# Designing an antibody Fv against a putative transcriptional regulator from Eubacteriales

Target sequence: MGLKLKIKRIEKGFKQYEFAEKLGVSRYYLSALERGKINNPSIELMKLISELLDTTVSELFFSDEE

Starting Fv, with each chain numbered sequentially: VH: QVQLQESGPGLVKPSETLSLTCTVSGGSITNSDDYYGWIRQPPGKGLEWIGSIFYNGNAFYNPSLKSRVTISVDTSKNQFSLKMNSMTAADTAVYYCARISLRVVRSGGPFTLLYIDYWGQGTLVTVSS VL: QSALTQPPSVSGAPGQRVAISCTGSSANIGARHFVHWYQQLPRTAPKLLIYGNSQRASGVPDRFSGSQSGTSASLVITGLQPEDEADYFCQSYDNSLGAEVFGTGTKVTVL

Every structure and binding effect described here was predicted by computation, not measured.

## Round 1: VH F60L and VH G109R

Modelled with the target, the F60L/G109R variant was seemingly a weaker binder than the parent sequence, here the starting Fv. VH L60 lay against target R27 and Y28 as the phenylalanine had, perhaps covering them less fully. VH position 109 held no lasting contact before or after. Neither substitution was kept.

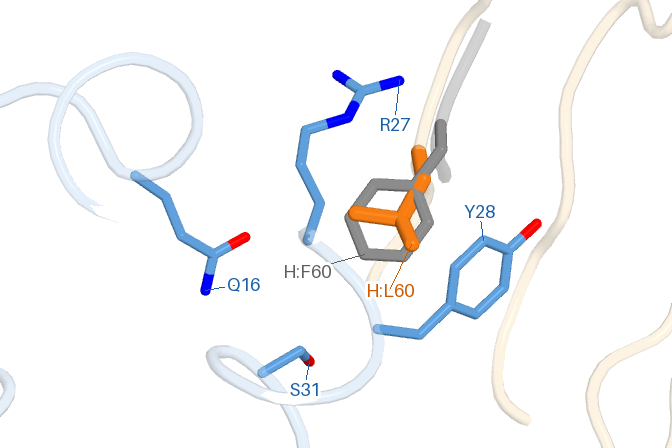
VH F60L near target Q16, R27, Y28 and S31, with the old side chain gray, the new one orange and target residues blue. Each close-up shows one of several predicted models, with close polar atoms joined by dashes; the discussion ignores those that don't recur across predictions.

## Round 2: VH F111H and VH L114V

The F111H/L114V variant was predicted to bind tighter and became the parent sequence. In CDR-H3, VH H111 only grazed target Y29, like the phenylalanine, and the shorter VH V114 still met target Y28. The backbones of VH S32 and Y61 gained hydrogen bonds to target R35 and R27, respectively, while VH T112 left target Y29. The Fv may have settled differently, but neither substitution could be credited alone.

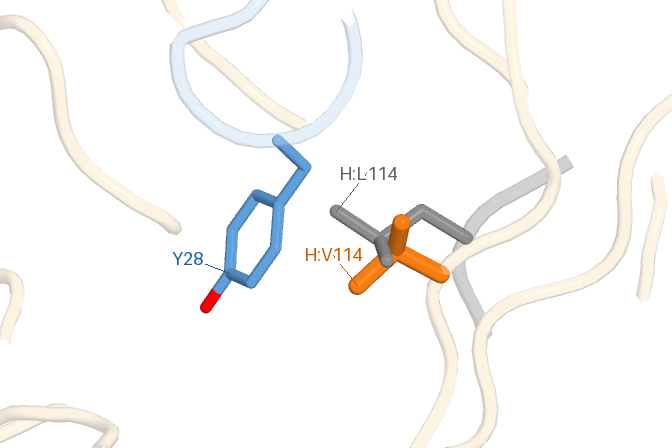
VH L114V beside target Y28.

## Round 3: VL Y93W and VL E100D

With Y93W and E100D, predicted affinity rose, and both CDR-L3 substitutions were carried forward. VL W93 covered target S26, R27 and Y28, although the tyrosine's hydrogen bond to the R27 backbone was lost. VL D100 kept the glutamate's bond to target Y28. VH Y35 and framework VH W49 also gained hydrogen bonds to that residue, suggesting that a broader ring and a shorter acid together seated it better.

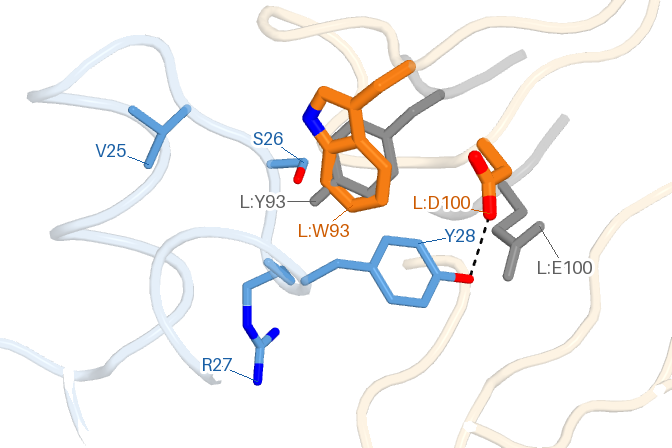
VL Y93W and E100D with target V25, S26, R27 and Y28.

## Round 4: VH F54L and VL W93V

F54L and W93V rendered the Fv a much less potent binder in the prediction, and were discarded. VH L54 still rested against target R35, but VL V93 reached only target S26, giving up R27 and Y28. The bonds from VH Y35 and W49 to target Y28 also disappeared. Valine was probably too small to replace the indole ring.

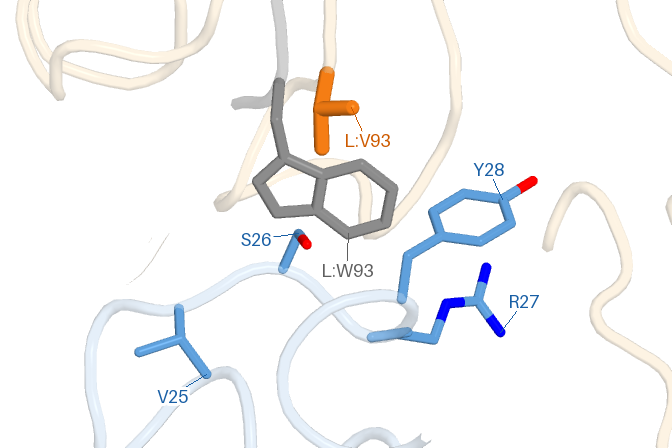
VL W93V with target V25, S26, R27 and Y28.

## Round 5: VH N31S and VH T112A

With N31S and T112A in place, the Fv was expected to bind better, and it became the parent sequence. VH position 31 had no stable contact in either form. VH T112 had by now been pressing against target Y29 and I38, whereas alanine only brushed them, and VH L102 gained contact with target Y28 and A32. The smaller residue may have let CDR-H3 settle closer, though its effect was not isolated.

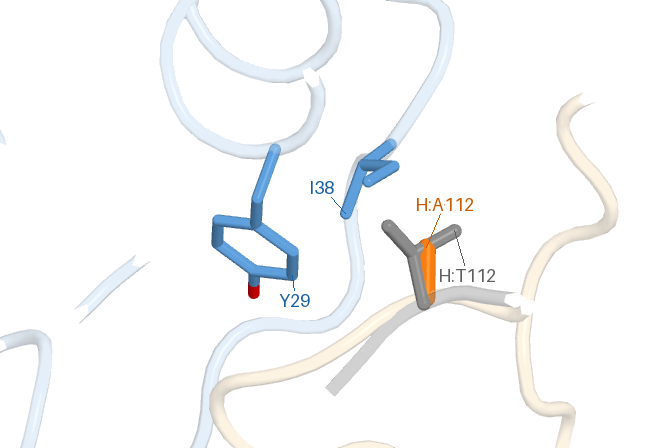
VH T112A beside target Y29 and I38.

## Round 6: VH F60Y and VL N95S

The modelled F60Y/N95S variant appeared to bind more weakly and was set aside. VH Y60 kept the ring contacts with target R27 and Y28 and added a hydrogen bond to target S31. However, VH Y35 lost its bonds to target S31 and the A32 backbone, so the new hydroxyl may have competed with it. VL S95 only skimmed target G24, where asparagine had sat firmly.

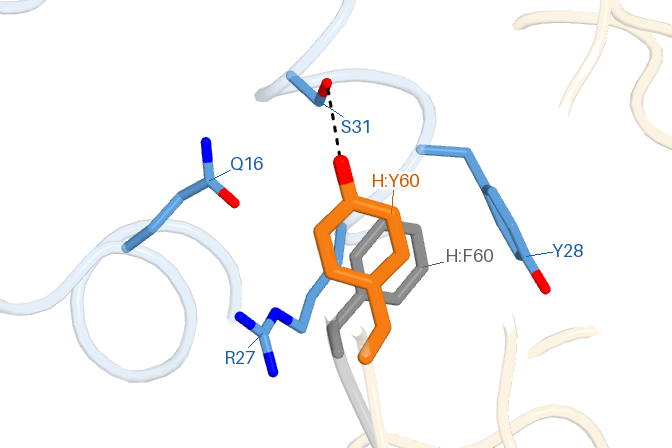
VH F60Y among target Q16, R27, Y28 and S31.

## Round 7: VL W93Y and VL D100L

Against the parent sequence, W93Y/D100L was predicted to bind far more weakly and was dropped. No reliable pose emerged, so the new contacts were unknown. Earlier designs had accommodated tyrosine at VL 93, which cast more suspicion on D100L: leucine cannot form the hydrogen bond that both glutamate and aspartate had made to target Y28.

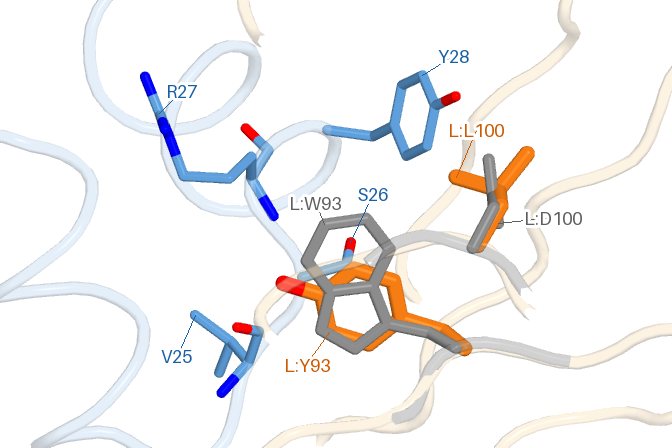
VL W93Y and D100L laid onto the parent's pose, with target V25, S26, R27 and Y28.

## Round 8: VH Y35W and VH R106Y

For Y35W/R106Y, computed affinity fell, and the parent sequence stood. VH Y35, in CDR-H1, had hydrogen-bonded to target S31, R35 and the backbones of Y28 and A32. Tryptophan stayed against target Y28 and S31 but made none of those bonds, suggesting that a ring alone was insufficient. VH Y106 also lost the backbone bond that arginine had made to target N40.

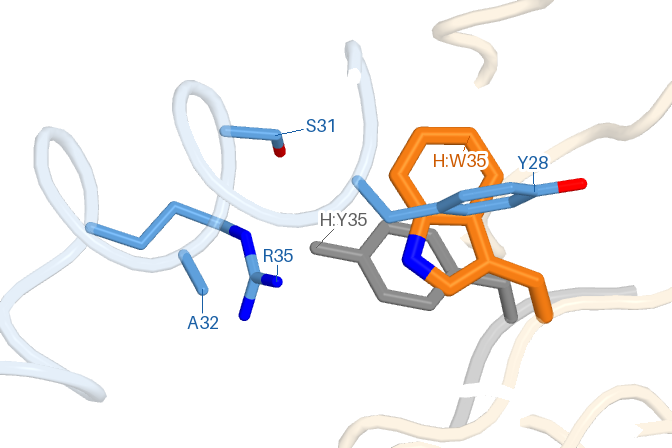
VH Y35W with target Y28, S31, A32 and R35.

## Round 9: VH F54D and VH V104W

F54D and V104W greatly reduced predicted binding and were not retained. VH D54 replaced the phenylalanine's packing against target R35 with a salt bridge. VH V104 had nestled against target K37 and I38, but tryptophan made only glancing contact with K37 and N40, and VH V105 lost its backbone bond to target N40. The bulky ring may have displaced the loop, and the new charge pair did not rescue the variant.

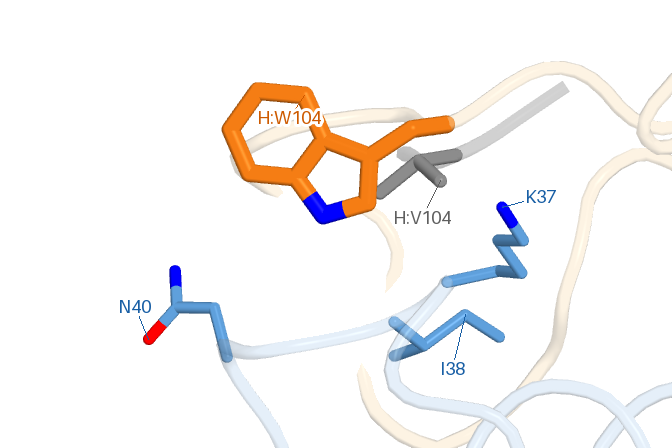
VH V104W near target K37, I38 and N40.

## Round 10: VH G108E and VL N95I

Carrying G108E and N95I, the Fv was expected to bind worse, so neither was kept. VH 108 stayed peripheral, brushing target S42 instead of N40. VL I95 extended the asparagine's contact with target G24 to V25. Yet VH W49 lost its bond to target Y28, and VH L102 left target Y28 and A32. Extra contact at the edge apparently did not offset losses at the centre.

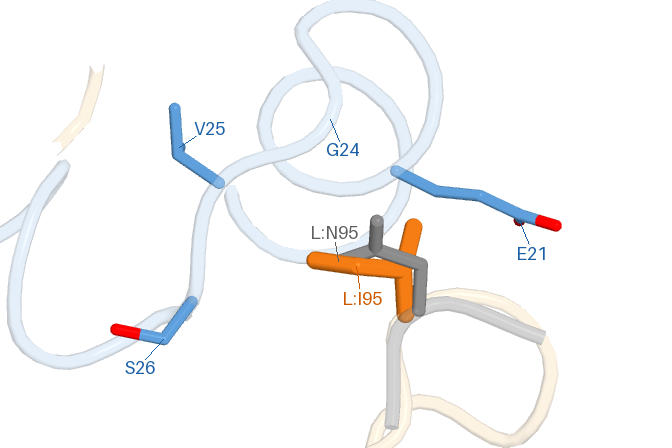
VL N95I with target E21, G24, V25 and S26.

## Round 11: VH Y35R and VH V114I

In the model, Y35R/V114I seemed a far weaker binder, and it was discarded. Its pose was too uncertain to assign contacts. Leucine and valine at VH 114 had both fitted against target Y28, making isoleucine the less likely cause. Arginine at VH 35 removed the hydrogen-bonding phenol and would have put a positive charge near target R35.

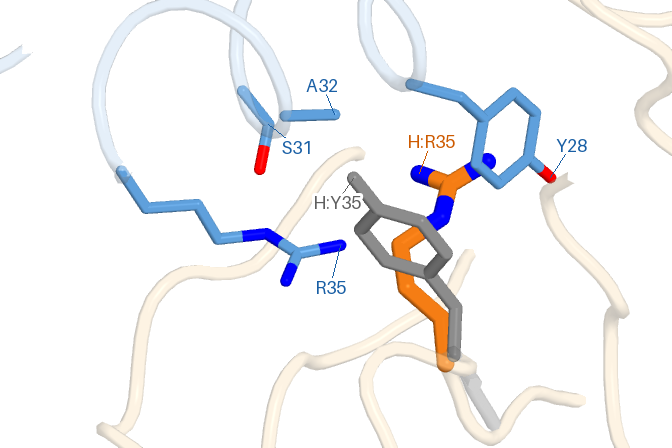
VH Y35R laid onto the parent's pose, with target Y28, S31, A32 and R35.

## Round 12: VH N58M and VH L102W

The N58M/L102W variant was predicted to bind far more weakly than the parent sequence, which was retained. It could not be placed reliably on the target. Methionine lacked the amide with which VH N58 had bonded to target Q16, and tryptophan may have overfilled the space that VH L102 occupied among target Y28, A32 and K37.

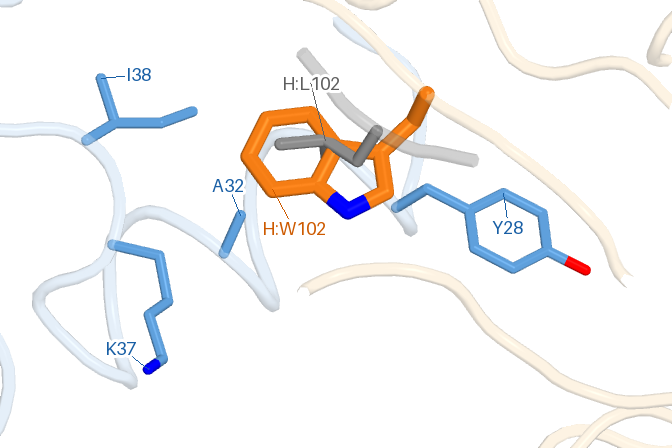
VH L102W with target Y28, A32, K37 and I38.

## Round 13: VH F60G and VH R106N

Predicted affinity declined with F60G and R106N, and both were dropped. Without its ring, VH 60 lost target Y28 and scarcely reached R27, while VH N106 lacked the backbone bond to target N40. VH S52 gained bonds to target R27, but VH Y35 and W49 lost theirs to target Y28. The phenyl ring had probably helped hold this region in place.

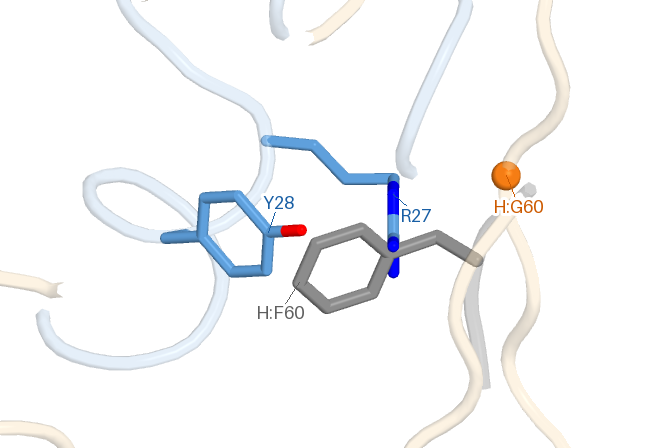
VH F60G beside target R27 and Y28.

## Round 14: VH Y35D and VH F60Q

Y35D and F60Q made the Fv a far less potent binder by prediction, and the parent sequence stayed. No dependable pose was found. Both substitutions replaced a ring lying against target Y28 with a smaller polar group. Aspartate might have suited the charge of target R35, but was probably too short to reproduce the bonds of VH Y35.

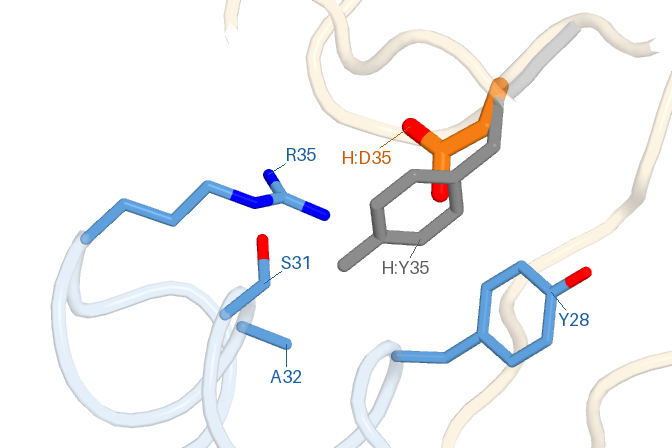
VH Y35D laid onto the parent's pose, with target Y28, S31, A32 and R35.

## Round 15: VH F54L and VH S107L

With F54L and S107L present, expected binding was worse, and neither was adopted. VH L54 again contacted target R35, though leucine offers no aromatic face to an arginine. VH L107 lost the serine's faint contact with target N40, and VH Y35 and L102 both lost their hold on target A32. F54L had accompanied a larger fall in round 4, suggesting that VL W93V contributed substantially there.

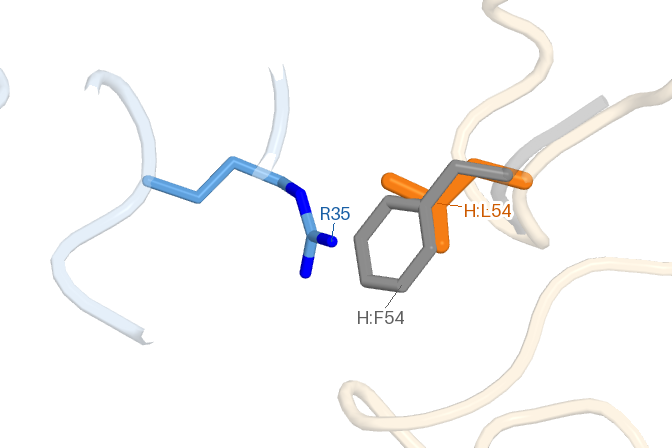
VH F54L beside target R35.

## Round 16: VH S107M and VH G109Q

The S107M/G109Q variant looked like a weaker binder when modelled and was set aside. VH M107 found no lasting partner, whereas serine had grazed target N40. VH Q109 lost the glycine's backbone bond to target Y29, VH V105 lost its bond to target N40, and VH L102 left target Y28 and A32. Larger side chains may have disturbed the shape of CDR-H3.

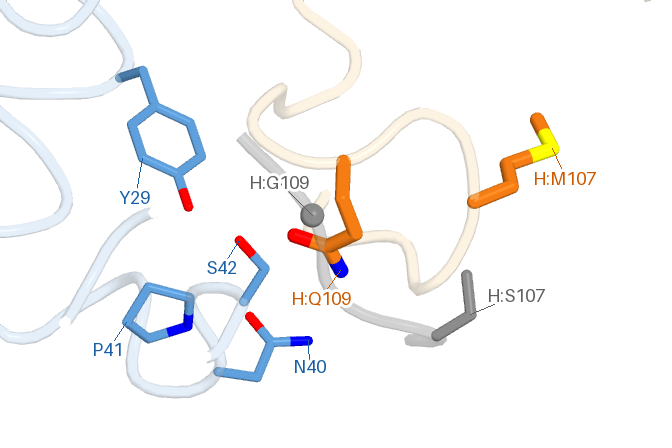
VH G109Q and S107M near target Y29, N40, P41 and S42.

## Round 17: VH D33Q and VH S52W

Compared with the parent sequence, D33Q/S52W was computed to bind far more weakly and was discarded. The pose was unresolved. Neutral glutamine could not preserve the salt bridge from VH D33 to target K37. Tryptophan probably crowded target Y28, to which the small VH S52 had hydrogen-bonded.

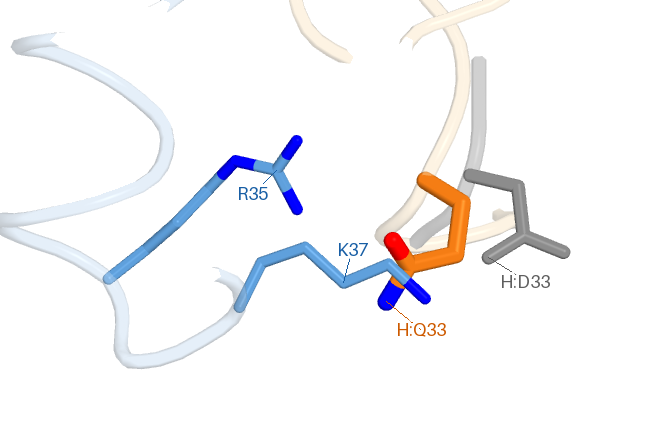
VH D33Q laid onto the parent's pose, with target R35 and K37.

## Round 18: VH R106T and VL N95S

For R106T/N95S, predicted affinity fell, leaving the parent sequence unchanged. Like tyrosine and asparagine before it, threonine at VH 106 lacked the backbone bond to target N40, so arginine may have supported the loop's conformation. VL S95 again only skimmed target E21, G24 and V25, and VH L102 lost target Y28 and A32.

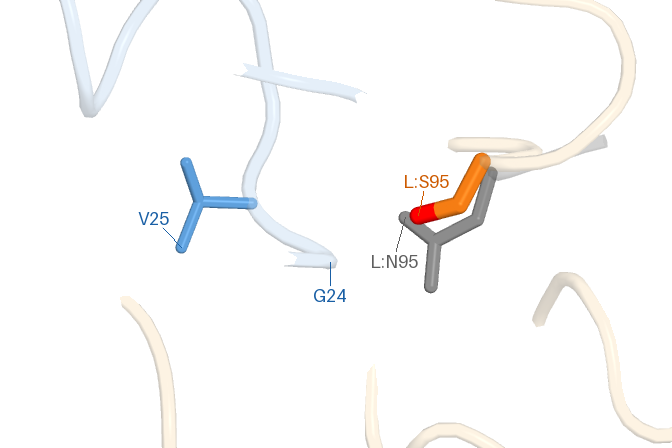
VL N95S beside target G24 and V25.

## The best design

The round 5 design was best overall, with a confidently modelled interface and far better predicted binding than the starting Fv. It carried VH N31S, F111H, T112A and L114V, with VL Y93W and E100D.

Final sequence: VH: QVQLQESGPGLVKPSETLSLTCTVSGGSITSSDDYYGWIRQPPGKGLEWIGSIFYNGNAFYNPSLKSRVTISVDTSKNQFSLKMNSMTAADTAVYYCARISLRVVRSGGPHALVYIDYWGQGTLVTVSS VL: QSALTQPPSVSGAPGQRVAISCTGSSANIGARHFVHWYQQLPRTAPKLLIYGNSQRASGVPDRFSGSQSGTSASLVITGLQPEDEADYFCQSWDNSLGADVFGTGTKVTVL

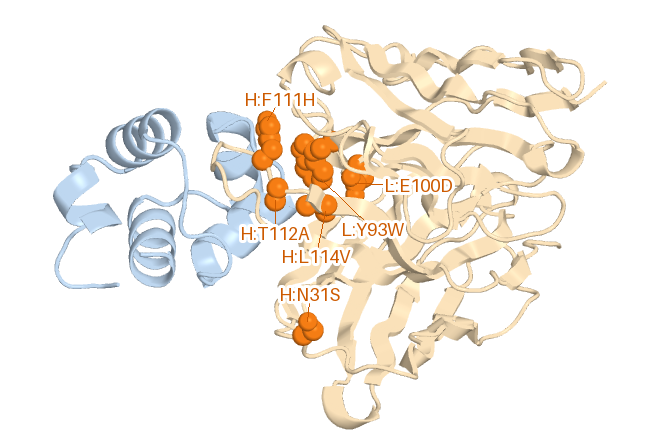
The final complex, with the target pale blue, the binder pale orange and side chains that differ from the start as orange spheres.

## What this target wants from a binder

The predictions favored enclosing target Y28 with both chains. Aromatic rings at VH Y35, VH F60 and VL W93 surrounded it, along with aliphatic VH I100, L102 and V114, while VH W49, VH S52 and VL D100 supplied hydrogen bonds. Tyrosine suited VH 35 best of the residues tried, also bonding to target S31, A32 and R35.

Around this centre, the models favored phenylalanine at VH 54 against target R35, an acid at VH 33 for target K37, and asparagines at VH 58 and VL 95 for target Q16 and G24. In CDR-H3 they favored compact residues at VH 104, 109 and 112, and intact backbone bonds to target Y29 and N40.

They disfavored removing rings or hydrogen-bonding partners around target Y28, adding bulk at VH 52, 102 or 104, and enlarging VH 107 to 109. Because substitutions came in pairs, these preferences remained inferences. A new hydrogen bond or salt bridge did not improve predicted binding when the contacts around target Y28 loosened with it.